Our target was a tetratricopeptide repeat protein from Oscillatoriales, with this sequence: MEISDQAWNNLCWFGSLRGEAEAVIPACEQAVTLEPEEAGPRGNLGIAKALTGDKEAAIQEFQAYIELSDNPGANRQVQGYINTLSAGENPFTEAEIQRLLGE

We started from an antibody Fv, a pair of heavy and light variable domains: VH: EVQLVESGGGLVQPGGSLRLSCAASGFTLIGYGMHWVRQAPGKGLEWVAYILPIISYTSYADSVKGRFTISADTSKNTAYLQMNSLRAEDTAVYYCAREDGDLNSTDIKKPSFALDYWGQGTLVTVSS VL: DIQMTQSPSSLSASVGDRVTITCRASQSVYSFLAWYQQKPGKAPKLLIYSASSLQSGVPSRFSGSRSGTDFTLTISSLQPEDFATYYCQQSFLLPYTFGQGTKVEIK

The two are predicted to dock like this:
Amino acid sequence: MEISDQAWNNLCWFGSLRGEAEAVIPACEQAVTLEPEEAGPRGNLGIAKALTGDKEAAIQEFQAYIELSDNPGANRQVQGYINTLSAGENPFTEAEIQRLLGE
Amino acid sequence: EVQLVESGGGLVQPGGSLRLSCAASGFTLIGYGMHWVRQAPGKGLEWVAYILPIISYTSYADSVKGRFTISADTSKNTAYLQMNSLRAEDTAVYYCAREDGDLNSTDIKKPSFALDYWGQGTLVTVSS
Amino acid sequence: DIQMTQSPSSLSASVGDRVTITCRASQSVYSFLAWYQQKPGKAPKLLIYSASSLQSGVPSRFSGSRSGTDFTLTISSLQPEDFATYYCQQSFLLPYTFGQGTKVEIK
Repeated sequence: MEISDQAWNNLCWFGSLRGEAEAVIPACEQAVTLEPEEAGPRGNLGIAKALTGDKEAAIQEFQAYIELSDNPGANRQVQGYINTLSAGENPFTEAEIQRLLGE
Repeated sequence: EVQLVESGGGLVQPGGSLRLSCAASGFTLIGYGMHWVRQAPGKGLEWVAYILPIISYTSYADSVKGRFTISADTSKNTAYLQMNSLRAEDTAVYYCAREDGDLNSTDIKKPSFALDYWGQGTLVTVSS
Repeated sequence: DIQMTQSPSSLSASVGDRVTITCRASQSVYSFLAWYQQKPGKAPKLLIYSASSLQSGVPSRFSGSRSGTDFTLTISSLQPEDFATYYCQQSFLLPYTFGQGTKVEIK
């Protein structure tokens, strides 16, 4: 009956990438609140914010991801998102979403 | 073993109400999307409603919005479909189904969100 | 809503034949596509999930494939017990939608 801390992050990730980013923003924010030192929730909230058009919030969450993560490959990917958003473009194209869903 | 058992179907007049139950066993439903899917006699499958109990998120087919309400009681591991203002076109076998992907899992892999387990169905007949 | 266009609506084949059923989505559903088998008076049974993955307990003569928004269910050697109606269903976006079904009859 208990809701795991990871459940909020799972909802955030899959809801965002399946076209329900707006609906799952509260779940994304809850995941960050429950796991404030984990990079994953920050990255997922950043994706949800970008998909809902909040570019500035997305960049802030991606920057927090990079500060928390020690994974060089993941950090390079997320820096790419920051750069694309800063240039006024959308990094979450159909092709990128397909890549993130493991297709 | 995962099982879903529907109950509560029957004969009802137009404008009437019925409440269907879907008792789940072999898994904890709180992290799974639960669906109702119906099939009119001789027809194909039609999606009806969805609940994700973990956040009480619901969604409905346009044909039933405002008349049907899906809910879950996680303490009884049971989902429900309250059907009000029933019409002849609501006559169907109603299935409950589990959506693959335990979103409450700490080690979730790529879920398919396919309907991996179905109940046996319960017949609802709306006739005057 | 995402429309799932399934073809053919019915077919007849002999035991041992290769049977192919197709399903097209009106927009990308990525690999969130399932195939179900339904026999008369029974609930649907999941055969293929994620476009091409075989559900546990399903015979290996069943396979699924994806090309863009086109999906195929193949039965490599039709058996008498494969007489059924087959449905595709996208599980990418609510409302989930089903194809119209394909009735497979054994000659």

The site ran from the target's N-terminal loop, across the helical residues Trp8, Asn10, Leu11, Phe14 and Arg18, to Glu20 and the helix beyond. It also took in the C-terminal stretch from Glu94 to Glu103. The heavy chain covered the N-terminal side, the light chain covered the C-terminal side, and they met around Arg18.

I'll mark binder residues as heavy or light, so any other residue is the target's. Numbering is sequential along each chain, with no antibody scheme applied. Every structure and outcome here was predicted by computer, and none was tested experimentally.

The first design changed heavy isoleucine 54 to glutamate and heavy isoleucine 108 to leucine. It was predicted to bind far less tightly than the start, which we kept. Heavy Ile54, in CDR-H2, had rested against Ile3 and Leu11, and heavy Ile108, in CDR-H3, against Phe14. The variant could not be placed reliably. A charge on that greasy patch was a plausible cause, though the edits were not separated.

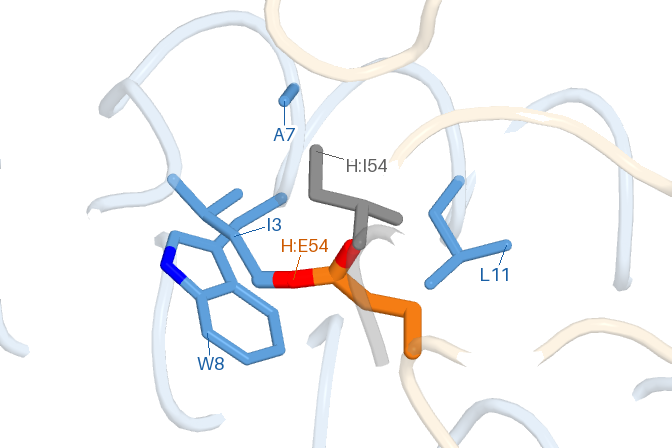
Heavy isoleucine 54 to glutamate, with the old side chain in gray, the new one in orange, and target Ile3, Ala7, Trp8 and Leu11 in blue. Throughout, dashed lines are the polar contacts of just the one model drawn; a bond that most other predictions lack is treated as absent in the text.

Next came heavy threonine 28 to isoleucine, heavy isoleucine 55 to valine and heavy isoleucine 108 to serine, together predicted to hinder binding severely. Heavy Thr28 had only grazed Met1, while heavy Ile55 had leaned on Trp8 and heavy Ile108 on Phe14. Shrinking both isoleucines may have cost hydrophobic contact, but there was no trustworthy structure to check.

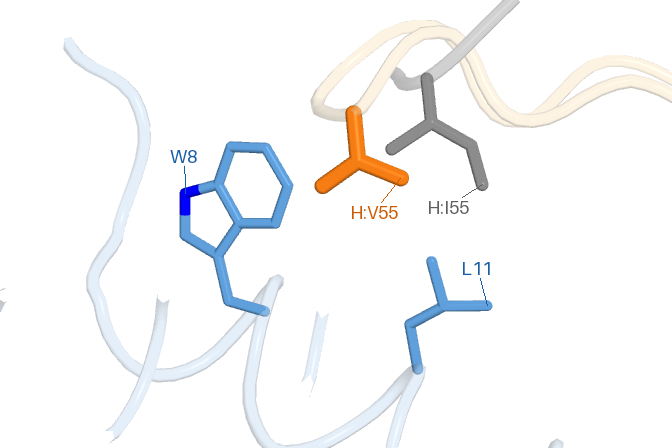
Heavy isoleucine 55 to valine, beside target Trp8 and Leu11.

With heavy glutamate 99 to alanine, heavy proline 111 to phenylalanine and light serine 91 to asparagine, predicted affinity went down. Heavy Glu99 had made no lasting contact, heavy Pro111 had touched Phe14, and light Ser91 had formed a backbone hydrogen bond with Arg18. The new arrangement was uncertain, so the cause stayed open.

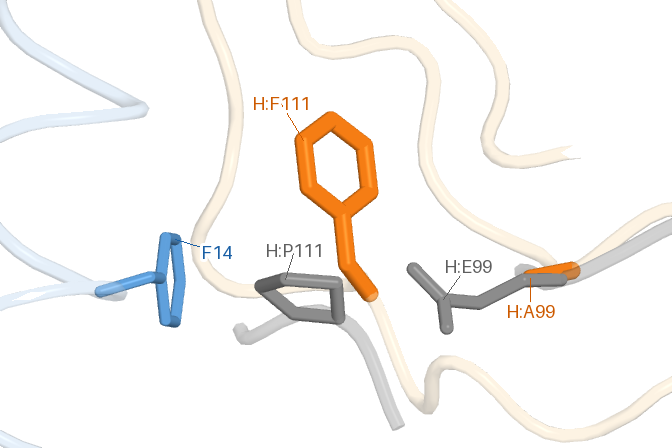
Heavy proline 111 to phenylalanine and heavy glutamate 99 to alanine, with target Phe14.

The next design changed light leucine 94 to lysine, and in the modelled complex it bound more favorably than the start. The leucine, in CDR-L3, had no regular partner, whereas the lysine formed a salt bridge with Glu20. That pairing apparently outweighed both the nearby positive charge of Arg18 and the loss of light Phe92's backbone hydrogen bond to it. This became the best design so far, and we built on it.

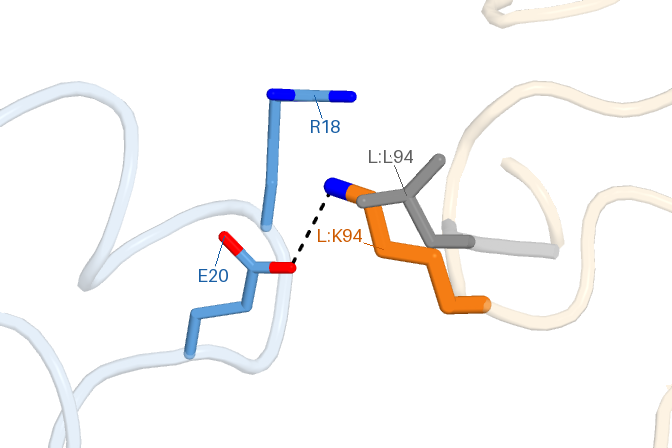
Light leucine 94 to lysine, beside target Arg18 and Glu20.

Changing heavy phenylalanine 113 to glutamate sharply lowered predicted binding. This CDR-H3 ring had lain against Phe14 and Arg18. You might expect an acid to suit an arginine, but no dependable binding arrangement emerged. The ring's broad nonpolar face probably mattered more than a possible charge pair.

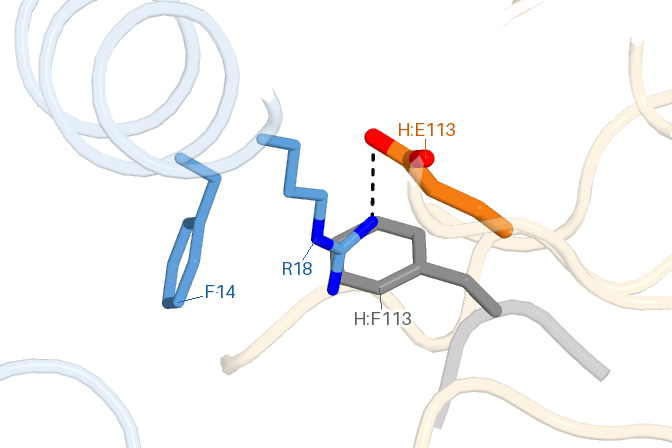
Heavy phenylalanine 113 to glutamate, beside target Phe14 and Arg18.

For heavy asparagine 104 to aspartate, heavy proline 111 to glutamine and light tyrosine 30 to asparagine, the computed affinity improved. Heavy Asn104 had hydrogen-bonded to Glu2 and Ser4, while the aspartate merely brushed that region. Heavy Gln111 kept the proline's contact with Phe14. In CDR-L1, light Tyr30 had covered Glu94, Ile97 and Gln98; the smaller amide hydrogen-bonded to Gln98 and touched Glu103, perhaps a better match for that polar edge.

Elsewhere, light Ser28 gained a hydrogen bond to Gln98, light Phe92 recovered its bond to Arg18, heavy Ile54 traded Leu11 for Trp8, and heavy Leu103 let go of Asn10. No single edit could take the credit, and all three were carried forward.

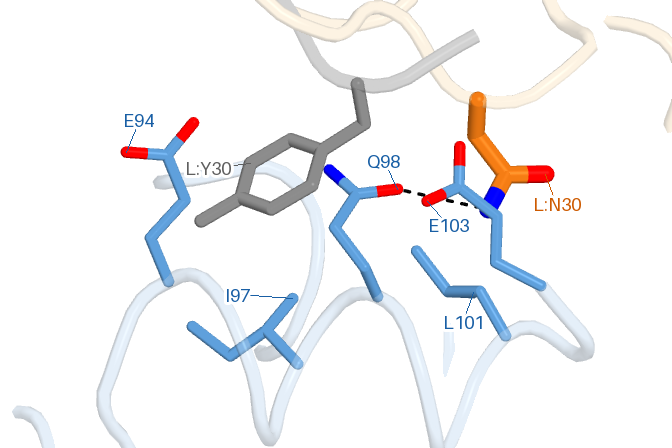
Light tyrosine 30 to asparagine, with target Glu94, Ile97, Gln98, Leu101 and Glu103.

The design with heavy threonine 106 to glutamate was predicted to bind less tightly than the best design so far. The threonine had just skimmed Gln6, and the glutamate found no consistent partner. The contacts explained little, although extra negative charge may have been unwelcome near such an acidic target.

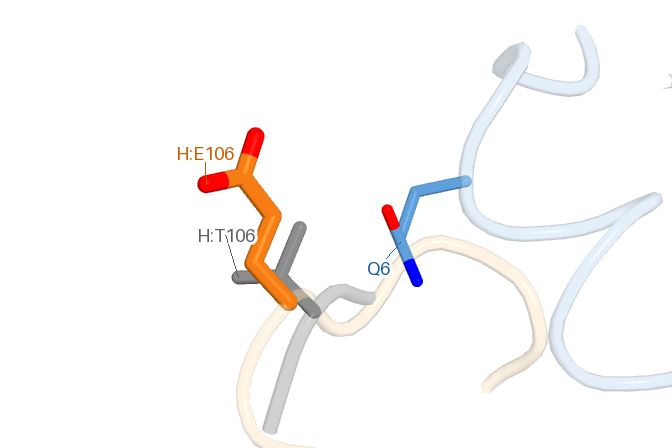
Heavy threonine 106 to glutamate, near target Gln6.

Next came heavy isoleucine 30 to leucine and heavy tyrosine 57 to histidine, together predicted to help binding. Heavy Ile30, in CDR-H1, had touched Met1, and the leucine gave that up. Heavy His57, in CDR-H2, did what the tyrosine had done, offering a polar ring that hydrogen-bonded to Glu20 and sat against Glu20 and Ala23. The contacts did not account for the gain. Both edits joined the best design so far.

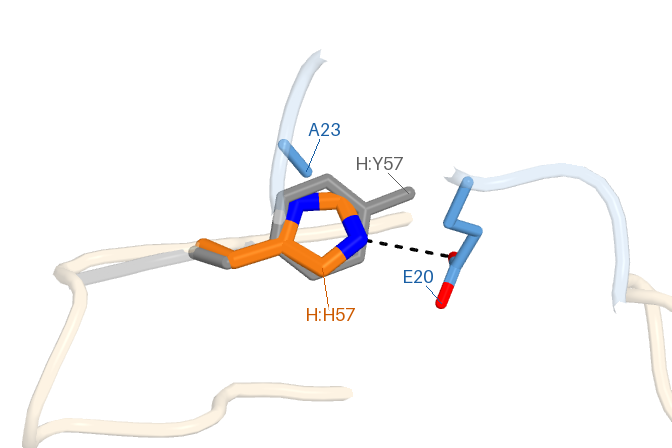
Heavy tyrosine 57 to histidine, beside target Glu20 and Ala23.

With heavy phenylalanine 113 to glutamine, predicted affinity went down steeply. The glutamine still reached Arg18 but lost Phe14, and light Phe32 came away from Phe14 and Leu101. New contacts elsewhere in CDR-H3, with Ser4, Asn10 and Leu101, did not compensate. This suggested that the ring supported a hydrophobic cluster spanning both antibody chains and the target.

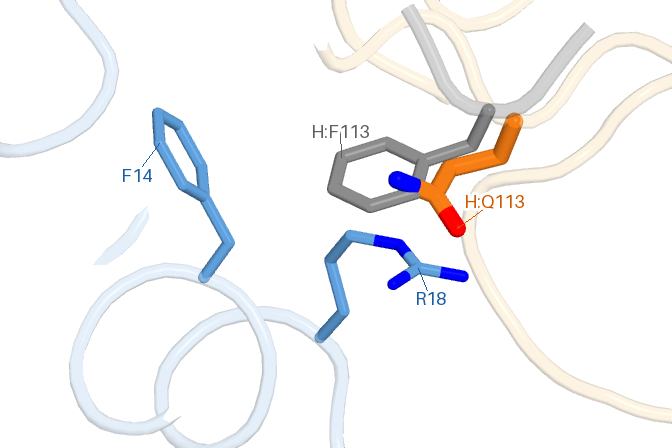
Heavy phenylalanine 113 to glutamine, beside target Phe14 and Arg18.

Another design changed heavy leucine 103 to valine, and in the modelled complex it bound far less favorably. The leucine, in CDR-H3, had nestled against Ile3 and Ala7; the valine met Ile3 and Leu11. Although heavy Asp104 gained hydrogen bonds to Ser4, heavy Ile55 lost Val24 and light Phe32 lost Phe14. The shorter, beta-branched side chain seemed to change how the whole binder sat.

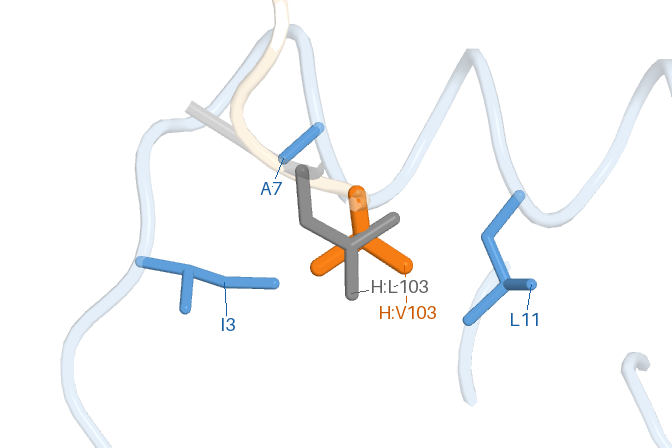
Heavy leucine 103 to valine, among target Ile3, Ala7 and Leu11.

Changing heavy aspartate 102 to glutamate, heavy phenylalanine 113 to tyrosine and light phenylalanine 92 to asparagine greatly lowered predicted binding. Heavy Glu102 grazed Met1, where the aspartate had held nothing, and heavy Tyr113 retained Phe14 and Arg18. Light Asn92 kept the backbone bond to Arg18 but lost the ring's packing against Arg18 and Leu101. Heavy Ile55 also left Val24, and light Asn30 lost its bond to Gln98. The missing ring was a reasonable suspect, but the added hydroxyl could not be cleared.

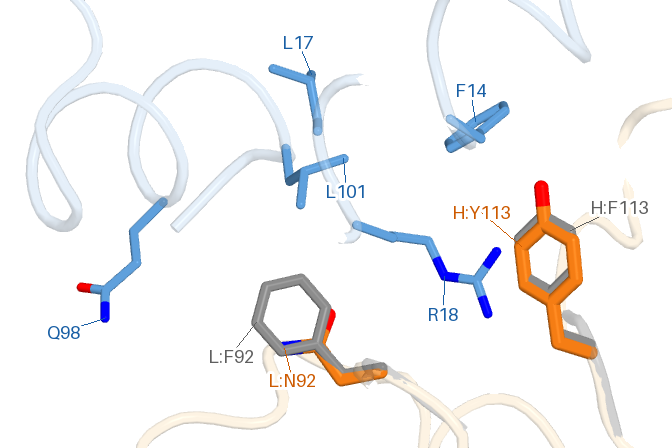
Light phenylalanine 92 to asparagine and heavy phenylalanine 113 to tyrosine, with target Phe14, Leu17, Arg18, Gln98 and Leu101.

For heavy isoleucine 55 to phenylalanine, heavy aspartate 102 to leucine and heavy isoleucine 108 to glutamate, the computed affinity declined sharply. Heavy Phe55 exchanged Leu11 and Val24 for Trp8, Pro26 and Ala27. Heavy Leu102 newly reached Asn10 and Leu11, while heavy position 108 had no stable contact before or after. Meanwhile heavy Thr28 lost Met1, heavy Ile54 lost Ile3, and light Asn30 lost its bond to Gln98. The new hydrophobic contacts may have displaced a better fit.

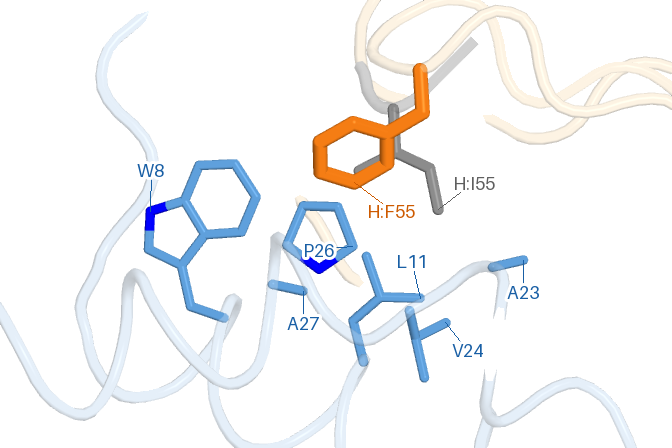
Heavy isoleucine 55 to phenylalanine, with target Trp8, Leu11, Val24, Pro26 and Ala27.

The design with heavy glycine 31 to glutamate, light serine 28 to asparagine and light tyrosine 96 to serine was predicted to bind about as tightly as the best design so far. Heavy Glu31 rested on Ile3, where the glycine had scarcely reached Met1. Light Asn28 replaced the serine's hydrogen bond to Gln98 with a backbone bond and some packing. Light Ser96 lost the tyrosine's hydrogen bond to Arg18, and light Phe32 also left Arg18. Gains and losses may have cancelled, and the edits were not kept.

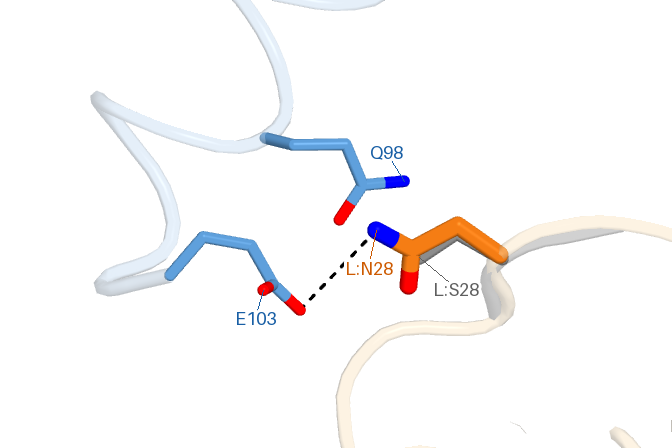
Light serine 28 to asparagine, near target Gln98 and Glu103.

Next came heavy leucine 103 to isoleucine, heavy serine 105 to aspartate and heavy glutamine 111 to tyrosine, together predicted to hinder binding. Heavy Ile103 kept Ile3 and Ala7, heavy Asp105 added a backbone hydrogen bond to Asn10, and heavy Tyr111 reached Asn10 as well as Phe14. Heavy Ile55 did lose Val24, but the contacts at the edited positions did not explain the decline.

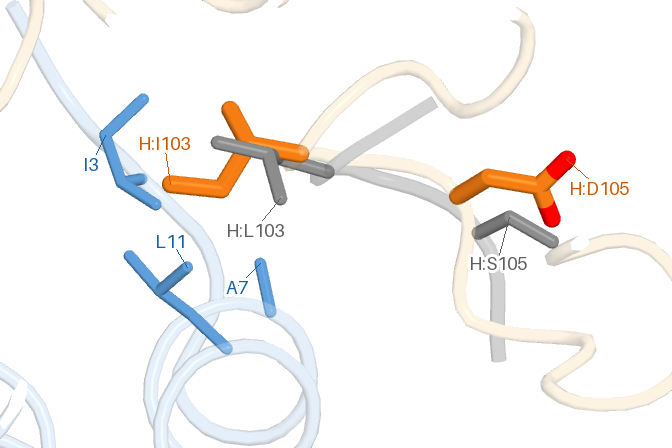
Heavy leucine 103 to isoleucine and heavy serine 105 to aspartate, with target Ile3, Ala7 and Leu11.

With heavy phenylalanine 113 to proline, predicted affinity fell a long way. The complex could not be modelled with confidence. Proline removed the aromatic surface that had met Phe14 and Arg18, and its constrained backbone may also have distorted the loop.

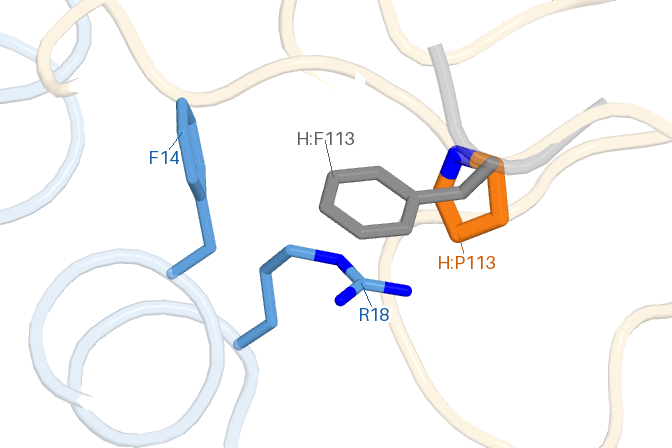
Heavy phenylalanine 113 to proline, overlaid on the earlier design's pose, with target Phe14 and Arg18.

Another design changed heavy isoleucine 108 to tryptophan and light asparagine 30 back to tyrosine, and in the modelled complex it bound less favorably. Where the isoleucine had been idle, the tryptophan spread over Asn10, Trp13 and Phe14. Light Tyr30 swapped the asparagine's hydrogen bond to Gln98 for one to the Glu94 backbone, and lay across Ile97, Gln98, Leu101 and Glu103. Contacts shifted around the target's N-terminus, heavy Ile55 lost Val24, and light Ser28 lost its bond to Gln98. The larger rings perhaps gained surface at the expense of fit elsewhere.

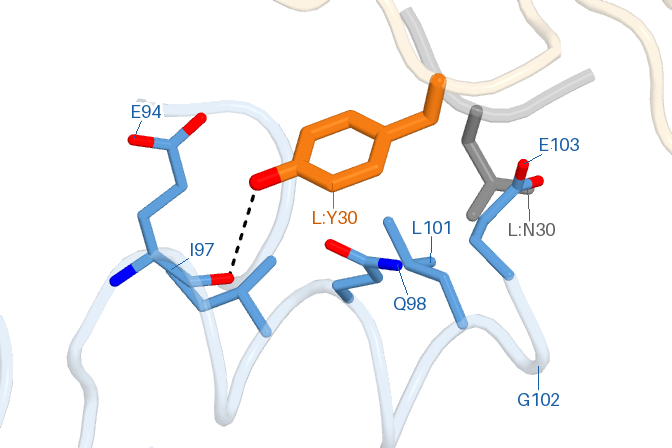
Light asparagine 30 to tyrosine, with target Glu94, Ile97, Gln98, Leu101 and Glu103.

Changing heavy glycine 31 to tyrosine, heavy threonine 106 to serine and heavy phenylalanine 113 to isoleucine lowered predicted binding drastically. Heavy Gly31 and heavy Thr106 had made only glancing contact with Met1 and Gln6, respectively. No reliable placement emerged. Losing the ring beside Phe14 and Arg18 fitted the earlier results, though this design did not isolate it.

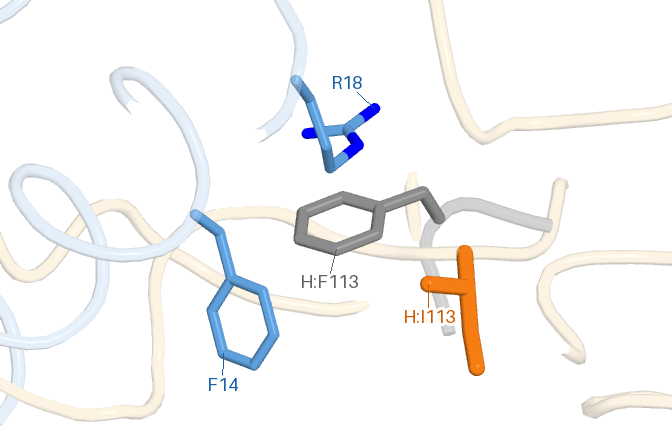
Heavy phenylalanine 113 to isoleucine, overlaid on the earlier design's pose, with target Phe14 and Arg18.

For heavy isoleucine 54 to glycine, the computed affinity declined steeply. The isoleucine had bridged Ile3 and Trp8, and without it the binder found no convincing position. Glycine presumably left that hydrophobic patch uncovered, and may have loosened CDR-H2.

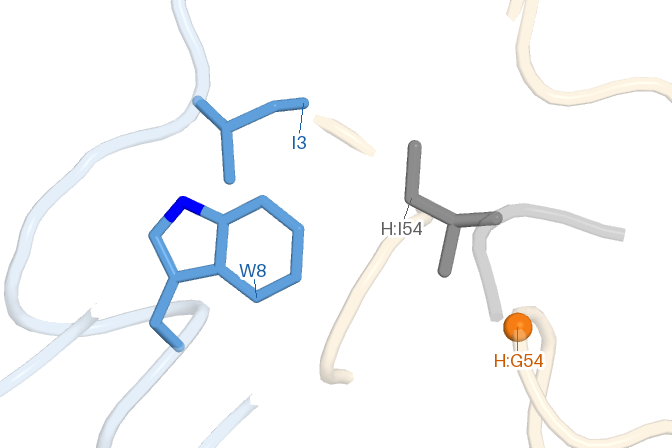
Heavy isoleucine 54 to glycine, beside target Ile3 and Trp8.

The best design overall therefore carried heavy Leu30, heavy His57, heavy Asp104, heavy Gln111, light Asn30 and light Lys94. It was predicted to bind far better than the start, with a confidently modelled interface. Its sequence was: VH: EVQLVESGGGLVQPGGSLRLSCAASGFTLLGYGMHWVRQAPGKGLEWVAYILPIISHTSYADSVKGRFTISADTSKNTAYLQMNSLRAEDTAVYYCAREDGDLDSTDIKKQSFALDYWGQGTLVTVSS VL: DIQMTQSPSSLSASVGDRVTITCRASQSVNSFLAWYQQKPGKAPKLLIYSASSLQSGVPSRFSGSRSGTDFTLTISSLQPEDFATYYCQQSFLKPYTFGQGTKVEIK

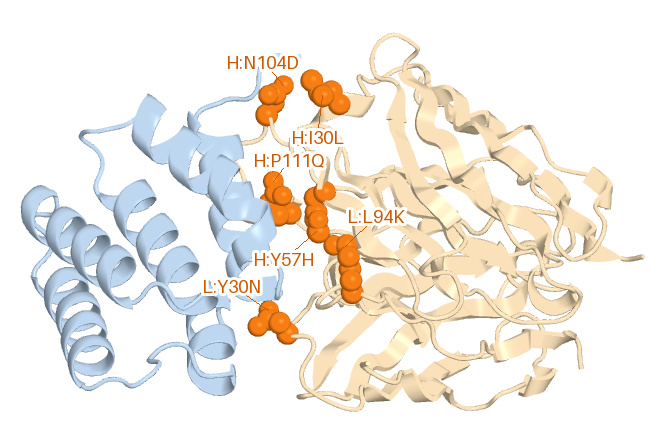
The whole final complex, with the target in pale blue, the binder in pale orange, and side chains that differ from the start as orange spheres.

So what did this target want from a binder? At the centre, the predictions favored aromatic rings around Phe14, Arg18 and Leu101, supplied by heavy Phe113, light Phe32 and light Phe92. The evidence was strongest for heavy Phe113, since every design that replaced it fared far worse. Over Ile3, Ala7, Trp8, Leu11 and Val24, they favored aliphatic side chains of a particular reach: heavy Ile54 and heavy Leu103, each supported by a single edit, and heavy Ile55, changed only alongside others.

Toward the edges, the predictions favored polar partners, most clearly a lysine at light 94 facing Glu20. Histidine at heavy 57, also by Glu20, and asparagine at light 30, by Gln98, suited that picture, though each arrived with other edits. The predictions argued against removing the central rings, shrinking or charging the aliphatic contacts, and putting an acid at heavy 106. They also cautioned against adding bulk just to touch more of the target, because designs that gained contacts that way were still predicted to bind less well.